Biochemist: The target is an MHC class I-like antigen recognition-like domain-containing protein from Cyprinoidei, possibly just one domain of it: MHILIFILHRLNTTYTGKNGQTTPGSPECSTVTTLDGQQIDYYDSEIKKLIPKQDWMKKFASTETWKDYTEITEQVQQINKLNIPAIMQQFNQSHGVHTYQRMYGCEWDDETGDSRGFDEYSYDGESFISLDRKKIRYNTSVPQAQPTVMKWNNDKGQLDILKQYYRYDCVYWLKELVHFYKASFEKTGKVPELTGQSLTVPTQKTENDTKSEGKLRTG

The starting design is an 86-residue minibinder: NKELDELEKKHKKIVEGFQKRIAKEMKELQEEKKENEKIEDKKEKKEAEEKRLERQIKLYIEIIIMKMHHMGFMMALQLIRHQLNQ

How does it sit?

Structural biologist: Every structure and outcome here is a computed prediction, with no laboratory measurement behind it. The binder's first helix lies along the target helix bearing Thr65, Asp68 and Ile72. Its second helix makes most of the contacts, from target Phe60 and Phe180 across to Tyr121 and Trp152. We compare each mutant with the parent, the best design so far.

Biochemist: Good or bad for binding: asparagine in place of Lys33 and arginine in place of Met66?

Structural biologist: Very bad, by prediction. Binder Lys33 has no lasting target contact, but Met66 rests against target Asp68, Tyr69 and Ile72. A charge may be unwelcome there, though the mutant yields no reliable pose to inspect.

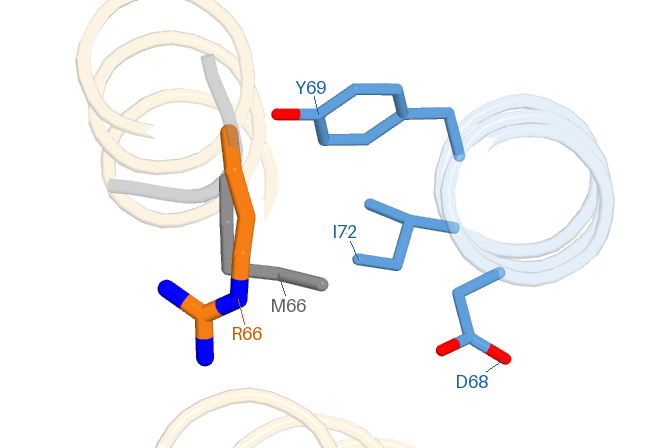
Arginine in place of Met66 near target Asp68, Tyr69 and Ile72, with the old side chain gray, the new orange and target residues blue. The close-ups each come from a single predicted structure, whose polar contacts are dashed; the text follows the consensus of the predictions, so the two can differ.

Biochemist: How does tryptophan in place of Glu62, with valine in place of Phe73, rank against the parent?

Structural biologist: Far below it in predicted binding. Tryptophan forfeits the hydrogen bonds to target Thr65 and Tyr69, while valine only grazes target Val76 and Ile79, which phenylalanine covers. Either loss could matter.

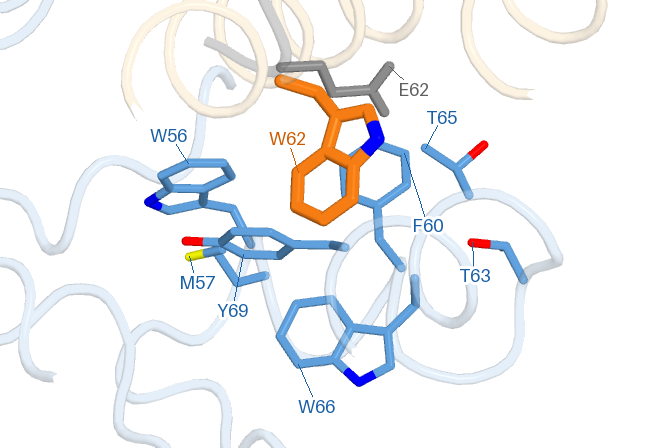
Tryptophan in place of Glu62 near target Phe60, Thr65, Trp66 and Tyr69.

Biochemist: With serine in place of Arg21 and phenylalanine in place of His82, is binding more or less avid?

Structural biologist: Much less avid, the prediction says. Binder Arg21 hydrogen-bonds to target Thr65 and forms a salt bridge with Asp68; His82 touches target Lys151. Losing arginine's bonds may hurt, but the mutant's placement is too uncertain to tell.

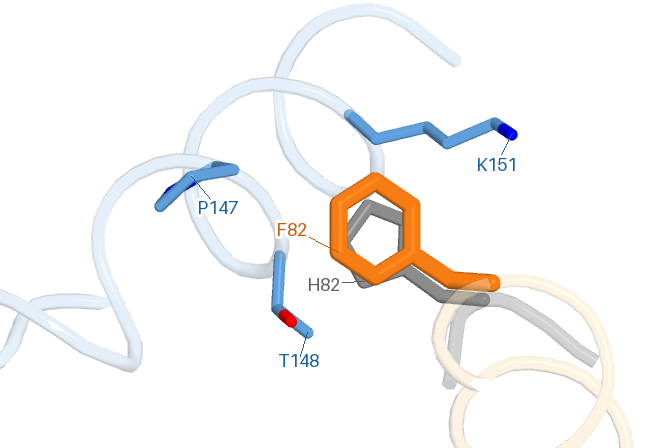
Phenylalanine in place of His82 near target Pro147, Thr148 and Lys151.

Biochemist: Would a mutant with leucine in place of Lys58 and glutamine in place of Leu79 bind less or more avidly?

Structural biologist: More avidly, as modelled, so it becomes the parent. Leu58 lies against target Lys59 and Phe60, perhaps helped by shedding a positive charge beside that lysine. Gln79 stays against target Trp152 and adds a hydrogen bond to Tyr121. The binder also shifts, letting its Tyr60 hydrogen-bond to target Glu176. Neither mutation can take sole credit.

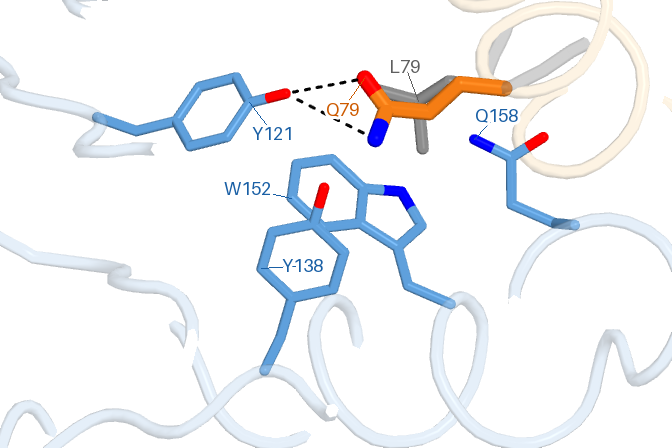
Glutamine in place of Leu79 near target Tyr121, Tyr138 and Trp152, with the old binder overlaid on the new pose.

Biochemist: Is binding increased, decreased or unchanged with aspartate in place of both Met66 and Gln79?

Structural biologist: Greatly decreased, by prediction. In a shifted pose, Asp66 loses contact with target Asp68 and Ile72, and Asp79 lacks the hydrogen bond to target Tyr121. Short, charged side chains are costly to bury, which may count against both.

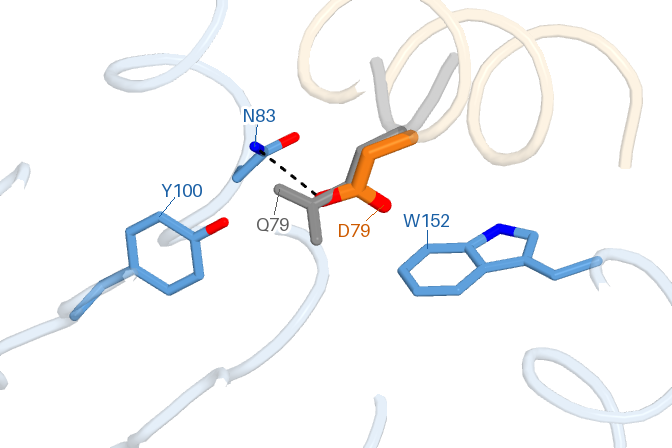
Aspartate in place of Gln79 near target Asn83, Tyr100 and Trp152, with the old binder overlaid on the new pose.

Biochemist: Good or bad: phenylalanine in place of Tyr60 and glycine in place of Met66?

Structural biologist: Neither, as computed. Phenylalanine cannot hydrogen-bond to target Glu176, and glycine merely brushes target Tyr69. Binder His69 gains a hydrogen bond to target Thr73, possibly compensating. So the earlier trouble at position 66 may reflect added charge more than lost packing.

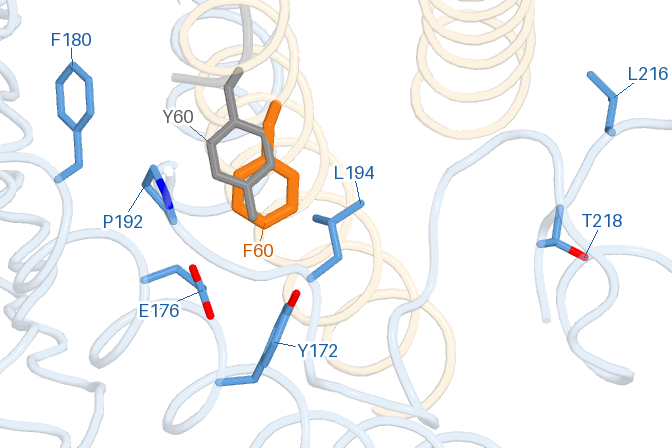
Phenylalanine in place of Tyr60 near target Glu176, Pro192 and Leu194.

Biochemist: Where does glutamine in place of both Glu62 and His82 rank?

Structural biologist: About level with the parent in predicted binding. Although the pose moves, Gln62 keeps the hydrogen bond to target Thr65, suggesting the charge is dispensable. Gln82 still touches target Lys151 but gives up histidine's hydrogen bonds to it and Asp155.

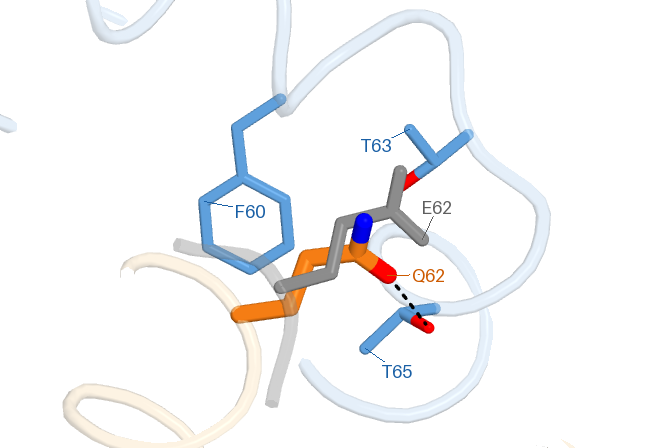
Glutamine in place of Glu62 near target Phe60, Thr63 and Thr65.

Biochemist: With valine in place of Ile14 and lysine in place of Gln19, is binding tighter or looser?

Structural biologist: Apparently neither, in the prediction. Valine, also branched and hydrophobic, preserves the first helix's contacts with target Asp68, Glu71 and Ile72. Lys19 drops a hydrogen bond to the backbone of target Val201 at no evident cost.

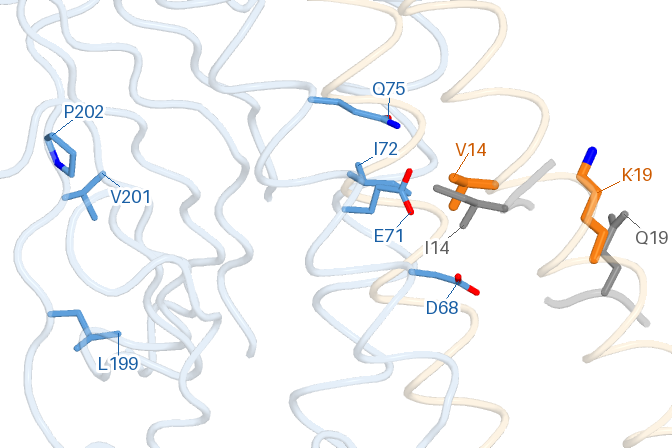
Valine in place of Ile14 and lysine in place of Gln19, with target Asp68, Glu71, Ile72 and Val201.

Biochemist: Does tyrosine in place of His11, with arginine in place of His82, make binding less or more avid?

Structural biologist: Less avid, as modelled. Tyr11 stays against target Ile72 but loses the hydrogen bond to Gln75. Arg82 trades a hydrogen bond with target Asp155 for a salt bridge. The loss on the first helix may be responsible, though it isn't isolated.

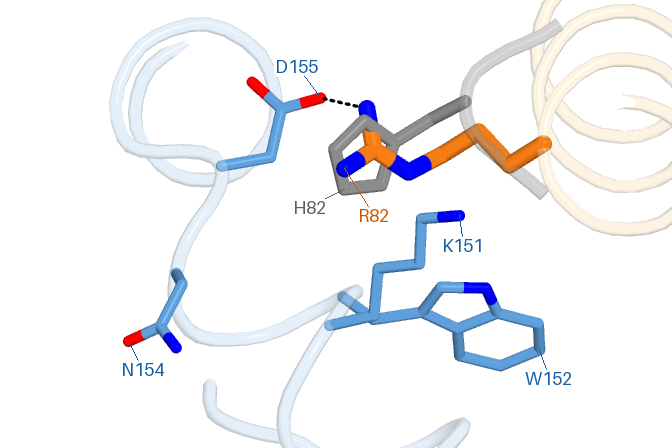
Arginine in place of His82 near target Lys151 and Asp155.

Biochemist: How would you classify proline in place of Glu62 with glutamate in place of Lys67?

Structural biologist: Predicted binding is decreased. Proline loses the hydrogen bond to target Thr65 and may strain the second helix. Lys67 lies on target Trp173 and donates hydrogen bonds to the backbone of Ser198 and Thr200, which glutamate cannot do. The pose shifts too.

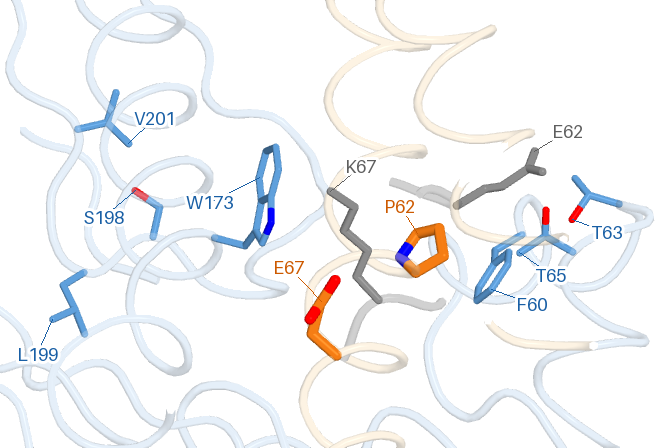
Proline in place of Glu62 and glutamate in place of Lys67, with target Phe60, Thr65, Trp173 and Ser198.

Biochemist: Good or bad: phenylalanine in place of Leu53 and leucine in place of Met66?

Structural biologist: Neither, by prediction. Either residue at binder position 53 only skims target Val191. Leu66, similarly hydrophobic, reproduces methionine's contacts with target Thr65, Asp68, Tyr69 and Ile72.

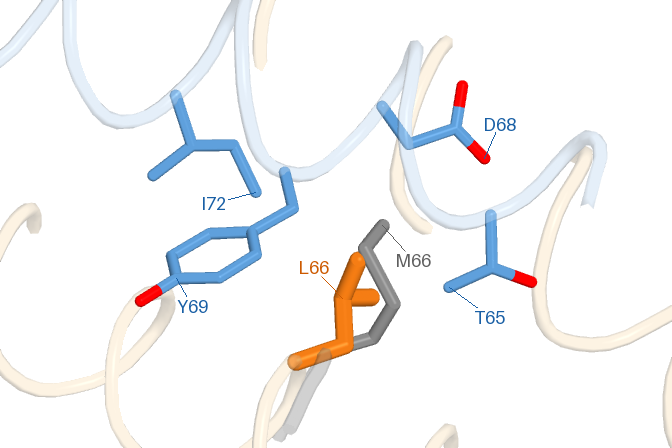
Leucine in place of Met66 near target Thr65, Asp68, Tyr69 and Ile72.

Biochemist: How does isoleucine in place of Phe18, with valine in place of Gln79, rank?

Structural biologist: Below the parent in computed binding. The binder shifts, and Ile18 keeps contact with target Thr65 while adding Asp68 and Tyr69. Val79 touches target Trp152 but cannot hydrogen-bond to Tyr121, which is plausibly the cost.

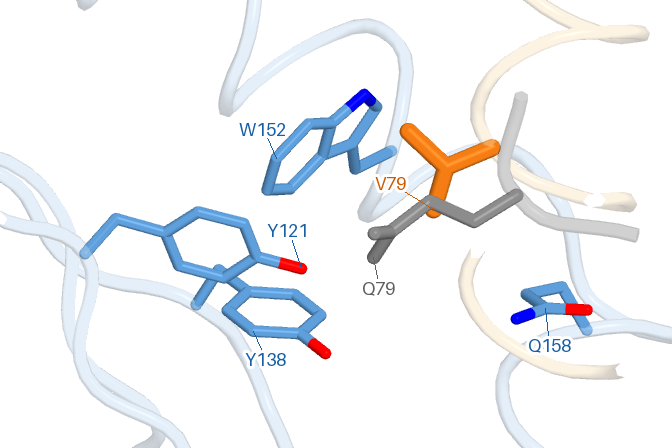
Valine in place of Gln79 near target Tyr121, Tyr138 and Trp152, with the old binder overlaid on the new pose.

Biochemist: With isoleucine in place of Met26 and leucine in place of Gln83, does it bind more or less avidly?

Structural biologist: More avidly, the prediction suggests, and this mutant becomes the parent. Ile26 retains methionine's contacts with target Leu194 and Leu199. Leu83 exchanges hydrogen bonds with target Lys151 and Trp152 for packing against Thr148. Elsewhere, binder Gln19 bonds to the backbone of target Leu199, and binder Ile57 reaches target Phe185. The pair may improve the overall fit.

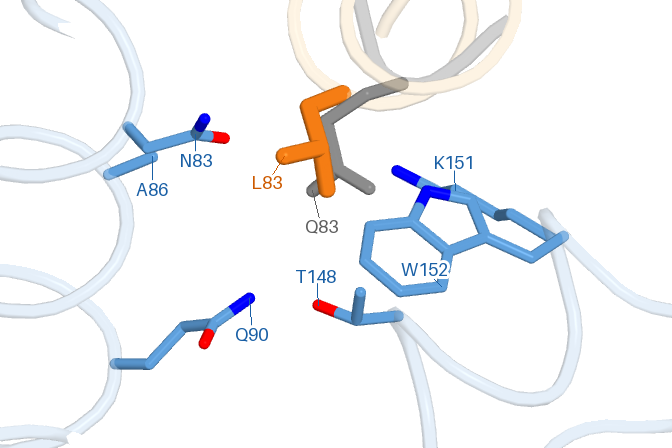
Leucine in place of Gln83 near target Thr148, Lys151 and Trp152.

Biochemist: Would a mutant with alanine in place of Ile57 and glutamine in place of Glu62 bind less or more avidly?

Structural biologist: About equally, as modelled. Alanine keeps target Val191 but loses Phe180, Phe185 and Glu186, so that packing seems expendable. Gln62 preserves glutamate's hydrogen bonds.

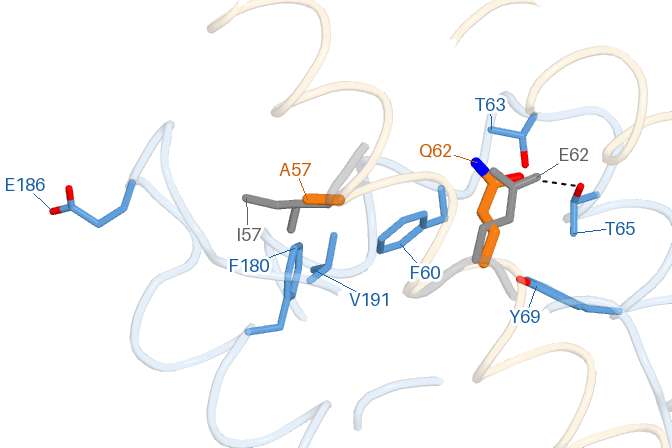
Alanine in place of Ile57 and glutamine in place of Glu62, with target Thr65, Tyr69, Phe180 and Val191.

Biochemist: Increased, decreased or unchanged: methionine in place of Ala23 and histidine in place of Tyr60?

Structural biologist: Essentially unchanged, by prediction. Met23 reaches target Gly196 and Leu199, where alanine makes little contact. His60 keeps the hydrogen bond to target Glu176 but loses the one to Tyr172, along with some packing. These changes may be small or may cancel.

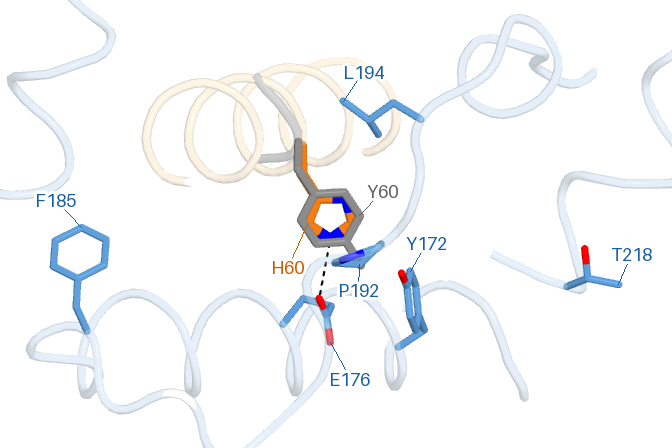
Histidine in place of Tyr60 near target Tyr172, Glu176 and Pro192.

Biochemist: Good or bad: leucine in place of His11 and tyrosine in place of Met68?

Structural biologist: Very bad for predicted binding. Binder Leu11 cannot hydrogen-bond to target Gln75. Met68 nestles among target Leu11, Trp173 and Leu177; tyrosine adds hydrogen bonds to target Thr13, but its rigid ring may fit less easily, and binder Ile57 loses contacts. Both mutations could contribute.

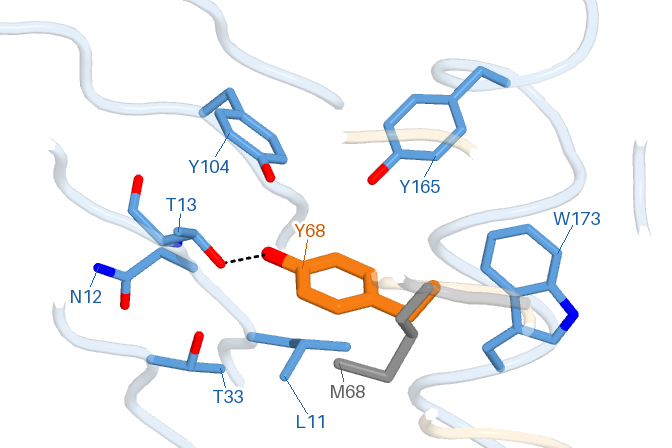
Tyrosine in place of Met68 near target Leu11, Thr13, Tyr104 and Trp173.

Biochemist: Where does serine in place of Ala76, with arginine in place of Leu83, rank?

Structural biologist: Roughly level with the parent, as computed. Serine is small, like alanine, and stays against target Ile79. Arginine leaves target Thr148 to hydrogen-bond with target Asn83 and touch Ala86, Ile87 and Trp152, apparently an even trade.

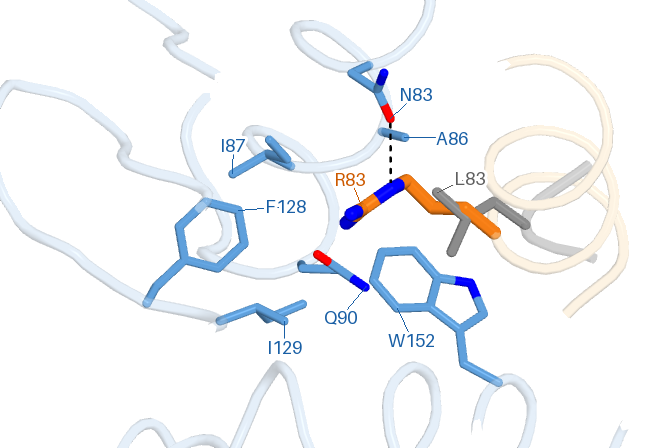
Arginine in place of Leu83 near target Asn83, Ala86, Ile87 and Trp152.

Biochemist: With leucine in place of Ile65 and phenylalanine in place of Met75, is binding more or less avid?

Structural biologist: Apparently neither; predicted binding looks unchanged. Leu65 keeps target Met57, Phe60 and Tyr69. Phe75 keeps target Leu162 and Tyr165 while swapping Tyr104 for Arg102. Both sites seem to accept another hydrophobic shape.

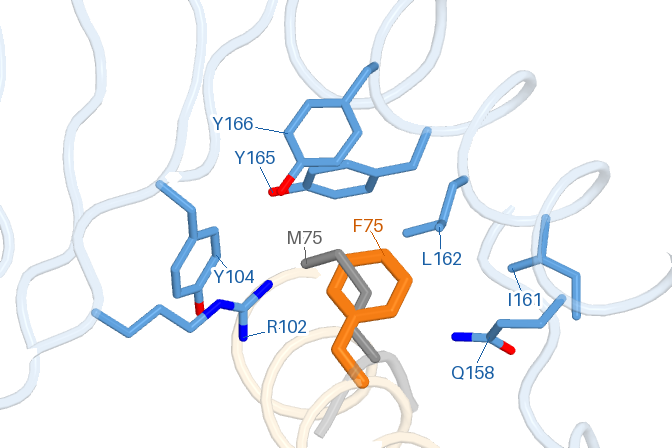
Phenylalanine in place of Met75 near target Arg102, Tyr104, Leu162 and Tyr165.

Biochemist: Which design ranks highest overall?

Structural biologist: The one carrying Ile26, Leu58, Gln79 and Leu83. It has a confidently modelled interface and ranks far above the start in predicted binding: NKELDELEKKHKKIVEGFQKRIAKEIKELQEEKKENEKIEDKKEKKEAEEKRLERQILLYIEIIIMKMHHMGFMMALQQIRHLLNQ

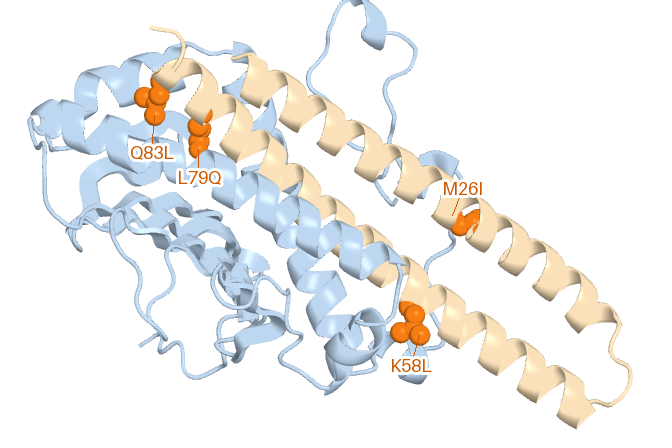
The whole final complex, with the target pale blue, the binder pale orange and side chains that differ from the start as orange spheres.

Biochemist: What does this target want from a binder?

Structural biologist: The predictions favor a largely hydrophobic second helix, with Leu58 and Ile65 against target Phe60, Met68 against target Trp173, and Phe73 against target Val76 and Ile79. They also favor well-placed hydrogen bonds: Gln79 to target Tyr121, glutamate or glutamine at 62 to target Thr65, and Lys67 to the target backbone at Ser198. On the first helix, they favor keeping His11 and Arg21 for target Gln75 and Asp68. Binder Ile26 and Leu83 help as a pair, although position 83 also accepts arginine, and positions 57, 60, 65 and 75 have some latitude.

The lower-ranked mutants argue against a charge at binder position 66, aspartate or valine at 79, tryptophan or proline at 62, glutamate at 67, tyrosine at 68 and valine at 73. Since the mutations all come in pairs, each single-position preference remains an inference.